# Reshaping a nanobody against nitrogen utilization protein B

A phenylalanine at the end of a helix marks this site on nitrogen utilization protein B from unclassified Candidatus Pelagibacter. Around it lie greasy helical surfaces and loops bearing aspartates. The binder was a 120-residue nanobody, numbered sequentially like the target. Every structure and binding effect described here was computed, not measured.

Target sequence: MYEQIRLIIVQKIYEKITSSNKDIKFKKHPYIRYIKKIFYAYFEREIDLEKILKKHLDNTKINFNNIDLLLKIILKASIYELCYVKKTPSKVVIDEYLNVTARFYDTNQKKLVNAILDSVYKSQ

Starting nanobody: EVQLVESGGGLVQPGGSLRLSCTTSTSNFRFYTMGWYRQAPGKQRELVASIMGEGLTKYADSMKGRFTISRDNARNTVFLEMNNLTTEDTAVYYCNAERKGVIRPSPNYWGQGTQVTVSS

Modelled complex:
Amino acid sequence: MYEQIRLIIVQKIYEKITSSNKDIKFKKHPYIRYIKKIFYAYFEREIDLEKILKKHLDNTKINFNNIDLLLKIILKASIYELCYVKKTPSKVVIDEYLNVTARFYDTNQKKLVNAILDSVYKSQ
Amino acid sequence: EVQLVESGGGLVQPGGSLRLSCTTSTSNFRFYTMGWYRQAPGKQRELVASIMGEGLTKYADSMKGRFTISRDNARNTVFLEMNNLTTEDTAVYYCNAERKGVIRPSPNYWGQGTQVTVSS
Repeated sequence: MYEQIRLIIVQKIYEKITSSNKDIKFKKHPYIRYIKKIFYAYFEREIDLEKILKKHLDNTKINFNNIDLLLKIILKASIYELCYVKKTPSKVVIDEYLNVTARFYDTNQKKLVNAILDSVYKSQ
Repeated sequence: EVQLVESGGGLVQPGGSLRLSCTTSTSNFRFYTMGWYRQAPGKQRELVASIMGEGLTKYADSMKGRFTISRDNARNTVFLEMNNLTTEDTAVYYCNAERKGVIRPSPNYWGQGTQVTVSS
């Protein structure tokens, strides 16, 4: 059984940021081309993704600088899929990234992610 | 309050190995990022390695392949396997548990530390 693709994407981005070794390797996966596409696009568009995230944090009491690294990765990767990749229904994208969030964070963080992504979705 | 108890420190020769353990008292262990820090005399405490509940790890650059952090969520325990030790690894090693998120400062807790001494 292959791991969920969005979990793989988020974990590889985290590895790239936190590892002194910048040579990231991917395991065989039926969706490997899509996983790599999102991985490389994340870094290519990161400045724009952060602008979008910060815009949608303005409606909250949350300071961008206080957000945990992995949570920032989840938010920016999901924003990329919502704003730049439009083949998958937005509600499916949001649900899958909420499932990734639940692997690492409690319900309060999951609710926060949902509120931010819903705000992004409604702005489309 | 989360209680942290370290063990496994001691005296070891250069090139040797040690395995540190830290057991915690929380029922919510999987939501804590567990970490090992060290402090040599006259130095500031520095991160050695950390591990999130689903096994995502981070290592300080200076530990490059010599140290391995792991966790056993069923036993509320985090480990640090230290290999190819040198005298520069001599320090008190501290276990840390931090509940990361968007709230600052994050709830975090420290153990009392365990001494590691690398000496001929």

At the outset, the binder's CDR2 loop rested on that phenylalanine, target Phe104, while CDR1 met target Tyr105 and Asp106 and CDR3 ran past target Asp68. Each round applied several replacements to the working design, the best one so far.

## Round 1

The R30E+E54T+L56S+K100R variant was predicted to be a far worse binder than the working design. In CDR2, binder Glu54 had formed a salt bridge with target Arg103, and binder Leu56 had nestled among target Gln11, Tyr14, Leu70 and Phe104. Removing both the charge and the greasy side chain may have been costly, but the variant gave no reliable pose to inspect.

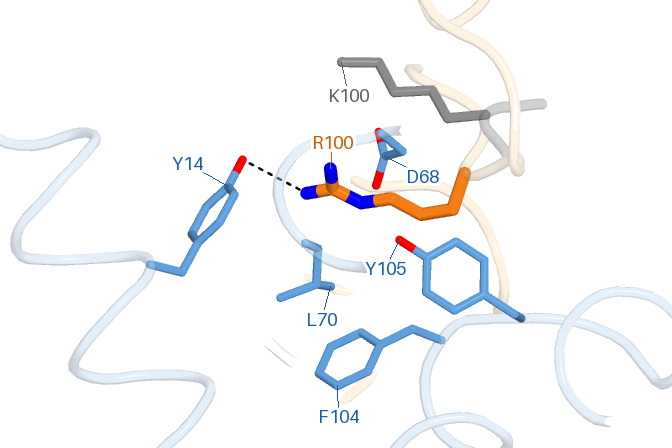
K100R near target Asp68 and Tyr105, with the old side chain in gray, the new one in orange and target residues in blue. Throughout, dashed lines are the polar contacts of just the one model drawn; some don't hold up in repeat predictions, and the text doesn't count them.

## Round 2

The computed comparison of L56Y+R99H with the working design came out far worse. No dependable complex emerged. Tyrosine might have crowded the space around binder position 56, while a shorter, mostly neutral histidine could hardly preserve the salt bridge from CDR3 Arg99 to target Asp106.

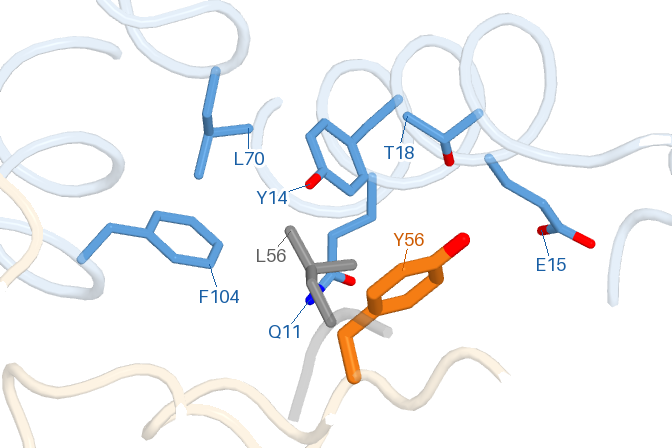
L56Y among target Gln11, Tyr14, Leu70 and Phe104.

## Round 3

With F31L+L56I+Y59Q, predicted binding appeared greatly diminished. Binder Phe31 had lain against target Tyr105 and Asp106, whereas binder Tyr59 had only grazed target Thr18. Losing the CDR1 ring was one possible cause, though the uncertain pose left all three replacements under suspicion.

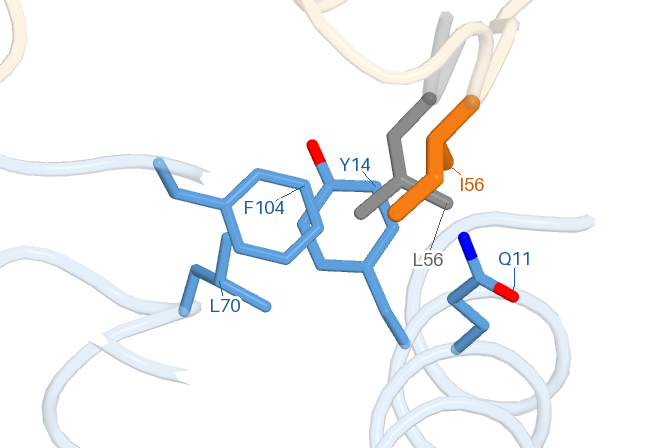
L56I beside target Tyr14, Leu70 and Phe104.

## Round 4

The F31T+E54Y+L56F+T57I variant was modelled as a worse binder than the working design. It removed the binder's Phe31 ring and Glu54 charge and put two aromatic side chains into CDR2. It could not be placed convincingly, and the starting design remained in use.

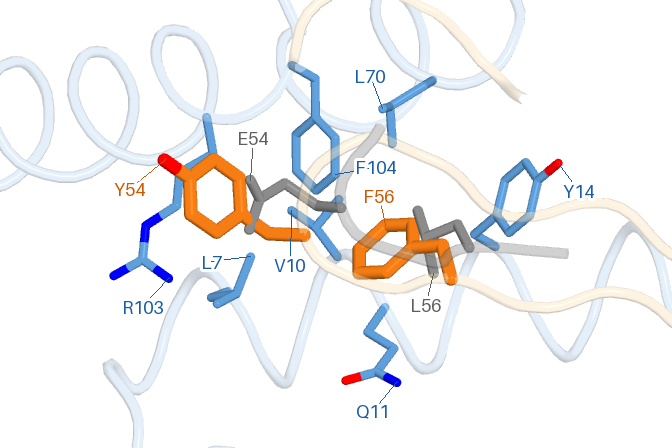
L56F and E54Y near target Tyr14, Arg103 and Phe104.

## Round 5

Set against the working design, M52I+G55I+K100S came out better in the prediction and took its place. Binder Ile52 kept methionine's contacts with target Leu70 and Phe104 and added Tyr14. Binder Ile55 reached target Leu7, where glycine had made no lasting contact, and binder Phe31 gained target Phe104.

Binder Ser100 only brushed target Asp68, against which lysine had packed, and binder Glu54 lost its contacts, including the salt bridge. Broader hydrophobic packing plausibly outweighed these losses, although no single replacement could be credited.

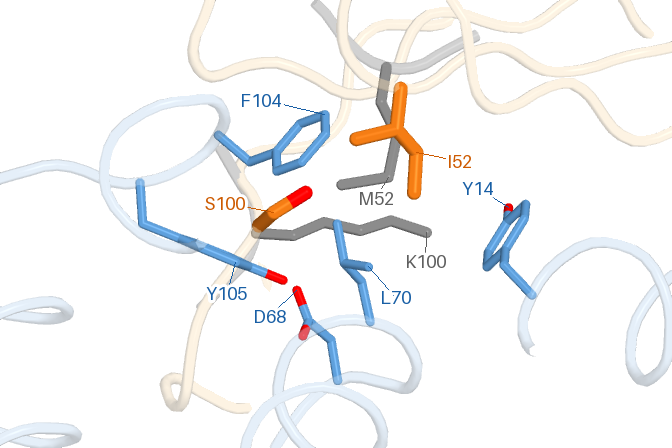
M52I and K100S with target Tyr14, Asp68, Leu70 and Phe104.

## Round 6

In the presence of G53Y+I55D+Y59S+G101I, predicted binding fell sharply, and no trustworthy pose remained. Aspartate put a charge where binder Ile55 had met greasy target Leu7. Both replaced glycines had also lain close to the target, binder Gly101 hydrogen bonding through its backbone to target Asp68, so added bulk may have contributed.

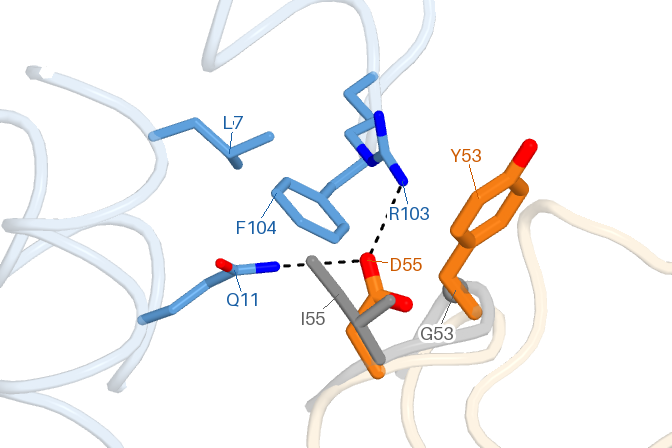
I55D and G53Y near target Leu7, Arg103 and Phe104.

## Round 7

The G53Y+R99N+R104Q variant was expected to bind far worse than the working design. It removed two CDR3 arginines, one paired with target Asp106 and the other resting on target Asn66. Tyrosine at binder position 53 might also have crowded target Phe104, but there was no credible complex to check.

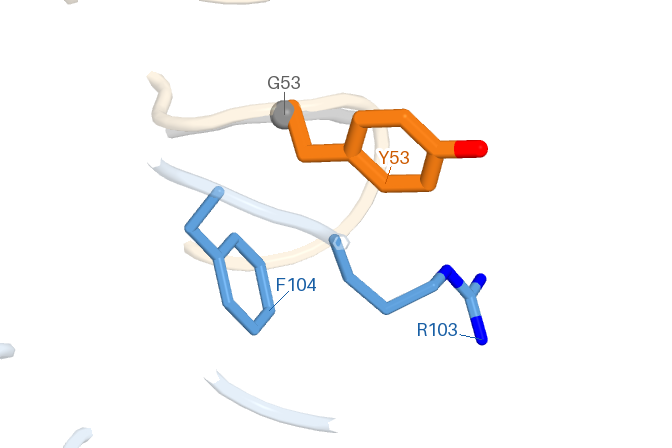
G53Y beside target Arg103 and Phe104.

## Round 8

For I52V+K58L+R104T, the computed verdict was far worse. Valine shortened the binder side chain spanning target Tyr14, Leu70 and Phe104. The other replacements removed long, charged side chains from beside target Thr18 and Asn66. With the pose unresolved, these effects could not be separated.

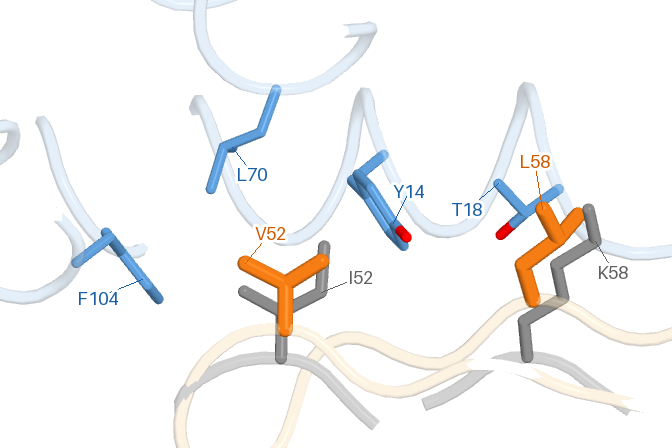
I52V and K58L near target Tyr14, Thr18 and Phe104.

## Round 9

With I52V+S100Y, predicted binding again appeared much weaker, and the binder found no settled position. The repeat hinted that valine underfilled binder position 52. However, tyrosine also added a large ring where binder Ser100 had just skimmed target Asp68 and Tyr105.

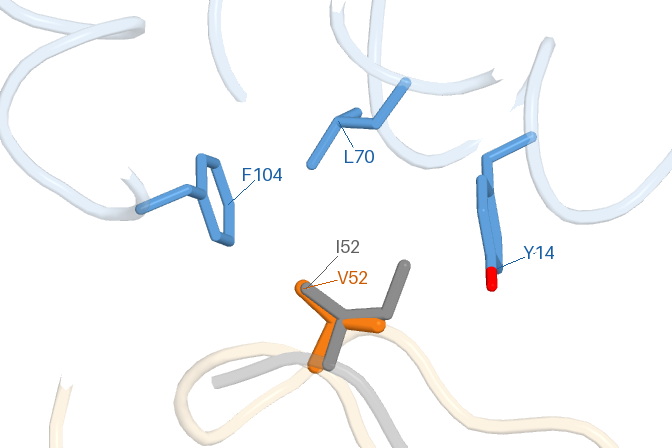
I52V facing target Tyr14, Leu70 and Phe104.

## Round 10

The S50L+K58R+V102T+R104N variant was a worse predicted binder than the working design. Binder Val102 had packed against target Ile62 and Ile67; the similarly shaped but polar threonine made only glancing contacts. Binder Asn104 likewise loosened from target Asn66. Binder Arg58 still met target Thr18, while binder Leu50 held nothing steadily.

Elsewhere, binder Phe31, Ile52 and Ile55 lost target Phe104, Leu70 and Leu7, respectively, suggesting that the whole interface had shifted.

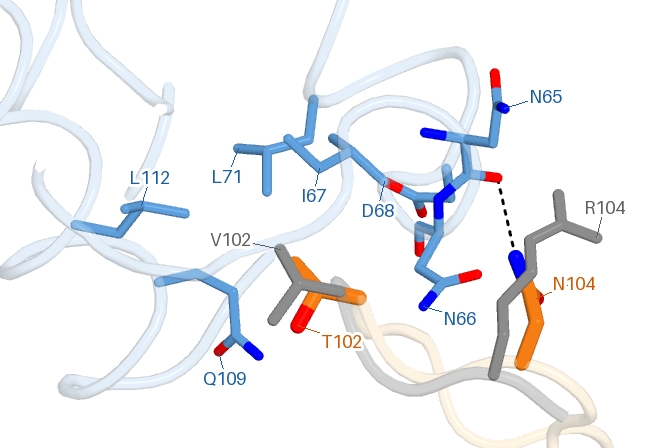
V102T and R104N near target Asn66, Ile67 and Leu112.

## Round 11

Compared with the working design, F31W+I52V+S100D+R104T fared far worse in the calculation and yielded no convincing pose. Tryptophan enlarged a binder ring already fitted against target Phe104, Tyr105 and Asp106. Aspartate at binder position 100 may also have repelled target Asp68.

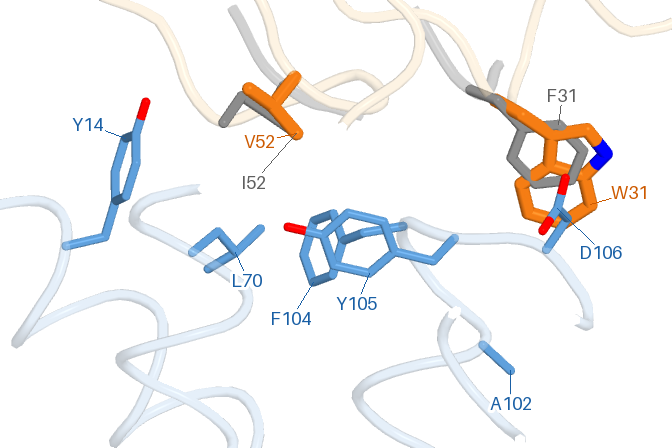
F31W and I52V near target Leu70, Phe104 and Tyr105.

## Round 12

Under R30I+I52L+S100Y, modelled binding dropped steeply, again without a reliable complex. Binder Arg30 had scarcely reached the target. Leucine kept the size of binder Ile52 but moved its branch point, which could have disturbed packing. Because S100Y recurred from round 9, the tyrosine was an equally reasonable suspect.

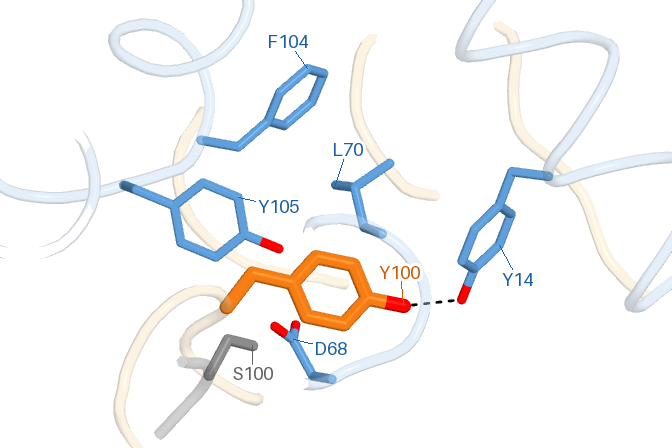
S100Y near target Asp68, Phe104 and Tyr105.

## Round 13

The K58R+G101R+V102I+I103V variant was predicted to bind better and became the working design. Binder Val102 had touched target Ile62 and Ile67. Isoleucine instead settled against target Leu71, Tyr105, Gln109 and Leu112, with its backbone hydrogen bonding to Gln109 and to the backbone of Asp68. Binder position 101 gave up its own bonds to Asp68, and its arginine made only slight contact.

Binder Val103 picked up target Ile62, and binder Arg58 stayed on target Thr18. New hydrogen bonds joined the backbone of binder Ser100 to target Gln109, and that of binder Arg104 to the backbone of target Asn66. The gain probably reflected this reseating of CDR3 as a whole.

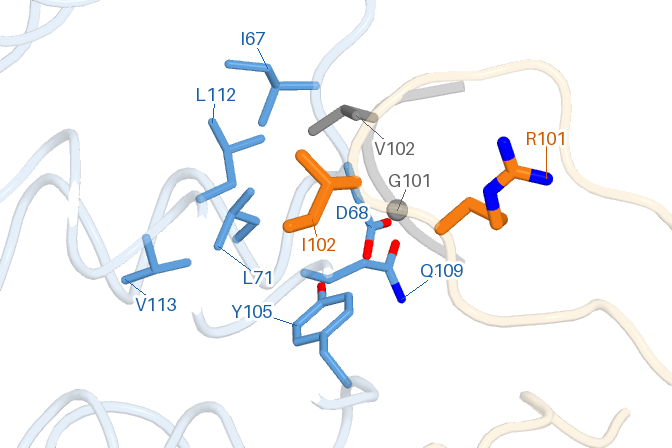
V102I and G101R near target Asp68, Leu71, Gln109 and Leu112.

## Round 14

The computed comparison put L56I+S100N+I102V ahead of the working design, and it was carried forward. Binder Ile56 met the same target residues as leucine, so isoleucine was evidently acceptable here despite round 3. Binder Asn100 stayed on target Tyr105 and hydrogen bonded to the backbone of target Phe104, while serine's link to Gln109 disappeared. Binder Val102 lost target Tyr105 but kept its hydrogen bonds. The amide at position 100 may have helped by reaching a backbone partner beyond serine's range.

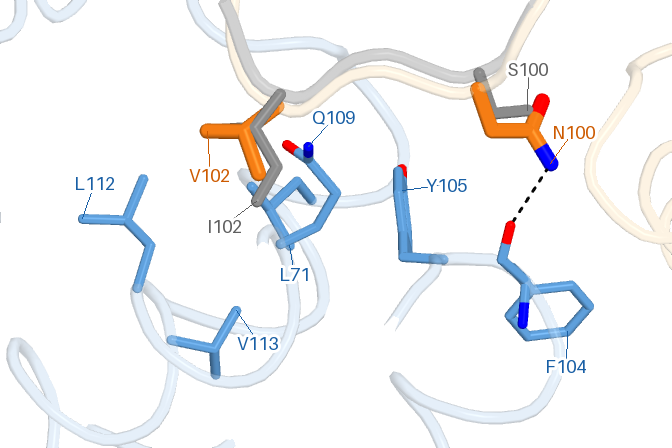
I102V and S100N near target Leu71, Phe104, Tyr105 and Gln109.

## Round 15

In the presence of F31E+V102L+R104T, predicted binding appeared greatly diminished. Binder Glu31 lost the ring's contacts with target Phe104 and Tyr105 and sat beside like-charged Asp106. Binder Leu102 touched more hydrophobic residues but lost the backbone bonds to target Asp68 and Gln109. Binder Thr104 kept the backbone bond to target Asn66 but let go of Asn65 and Asp68. Extra greasy contact apparently could not offset these losses.

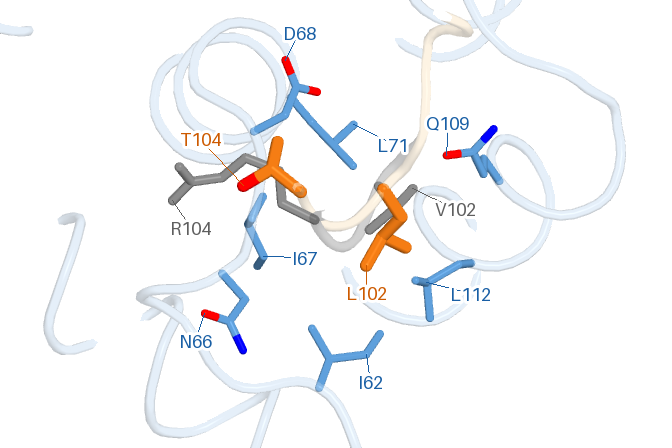
V102L and R104T near target Asn66, Asp68, Leu71 and Leu112.

## Round 16

The I56L+N100S variant was computed to bind worse than the working design. Binder Leu56 kept the same neighbours, while binder Ser100 lost the hydrogen bond to the backbone of target Phe104. This partial reversal of round 14 supported the Ile56 and Asn100 pair, with the contacts pointing toward asparagine without isolating it.

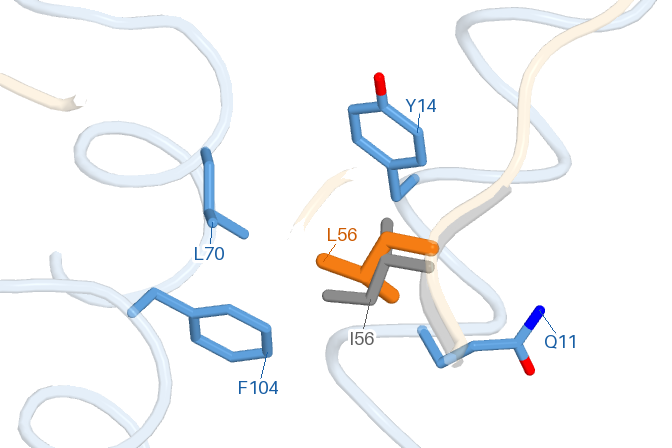
I56L among target Gln11, Tyr14, Leu70 and Phe104.

## Round 17

Against the working design, R101G+V102I came out better in the prediction and was adopted. Binder position 101 remained marginal with either side chain. Binder Ile102 added target Ile62, which binder Val103 released, and kept the backbone bond to Asp68 while losing the one to Gln109. Binder Arg104 gained a salt bridge with target Asp68. Fuller packing and this charge pair offered a plausible explanation.

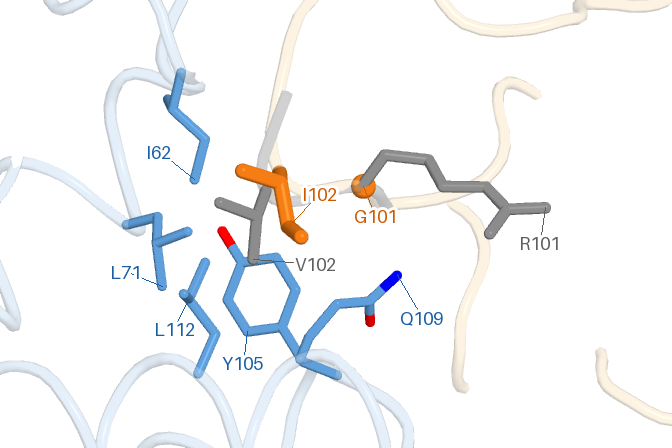
V102I and R101G near target Ile62, Leu71 and Leu112.

## Round 18

With R30L+G53E+T57K+G101H, binding was predicted to weaken greatly. Binder Leu30 lost arginine's hydrogen bond to the backbone of target Ala102, and binder Ile102 slipped off target Ile62. Binder Lys57 and His101 stayed peripheral. Yet binder Glu53 gained a salt bridge with target Arg103 and packed against Phe104, and new hydrogen bonds reached target Gln11 and Gln109. The contacts did not explain so large a decline.

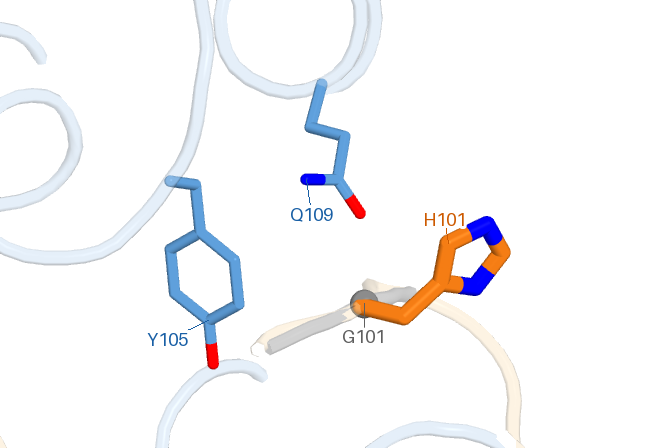
G101H beside target Tyr105 and Gln109.

## What the target wants

The round 17 design was the best overall, with a confidently modelled interface and far better predicted binding than the start. It carried M52I+G55I+L56I+K58R+K100N+V102I+I103V.

Final nanobody: EVQLVESGGGLVQPGGSLRLSCTTSTSNFRFYTMGWYRQAPGKQRELVASIIGEIITRYADSMKGRFTISRDNARNTVFLEMNNLTTEDTAVYYCNAERNGIVRPSPNYWGQGTQVTVSS

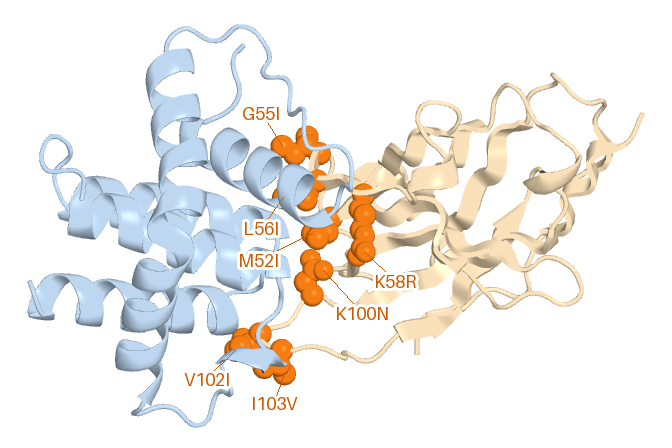
The final complex, with the target in pale blue, the binder in pale orange and side chains that differ from the start as orange spheres.

The predictions favored a hydrophobic CDR2, with isoleucines at binder positions 52, 55 and 56 covering target Leu7, Gln11, Tyr14, Leu70 and Phe104. Alongside them, they favored binder Phe31 against target Phe104, Tyr105 and Asp106.

In CDR3, they favored a branched hydrophobic residue at binder position 102, finally isoleucine, against target Leu71 and Leu112 with its backbone bonded to Asp68. The preferred polar anchors were binder Arg99 and Arg104, paired with target Asp106 and Asp68, and binder Asn100, bonded to the backbone of Phe104.

The predictions disfavored variants that replaced Phe31 or either CDR3 arginine, swapped Ile52 for valine or leucine, or put polar residues at binder positions 55, 56 or 102. Aromatic rings at binder positions 53, 56 and 100 also accompanied declines, whereas salt bridges to target Arg103 appeared dispensable. Because replacements always came in groups, these preferences remained inferences.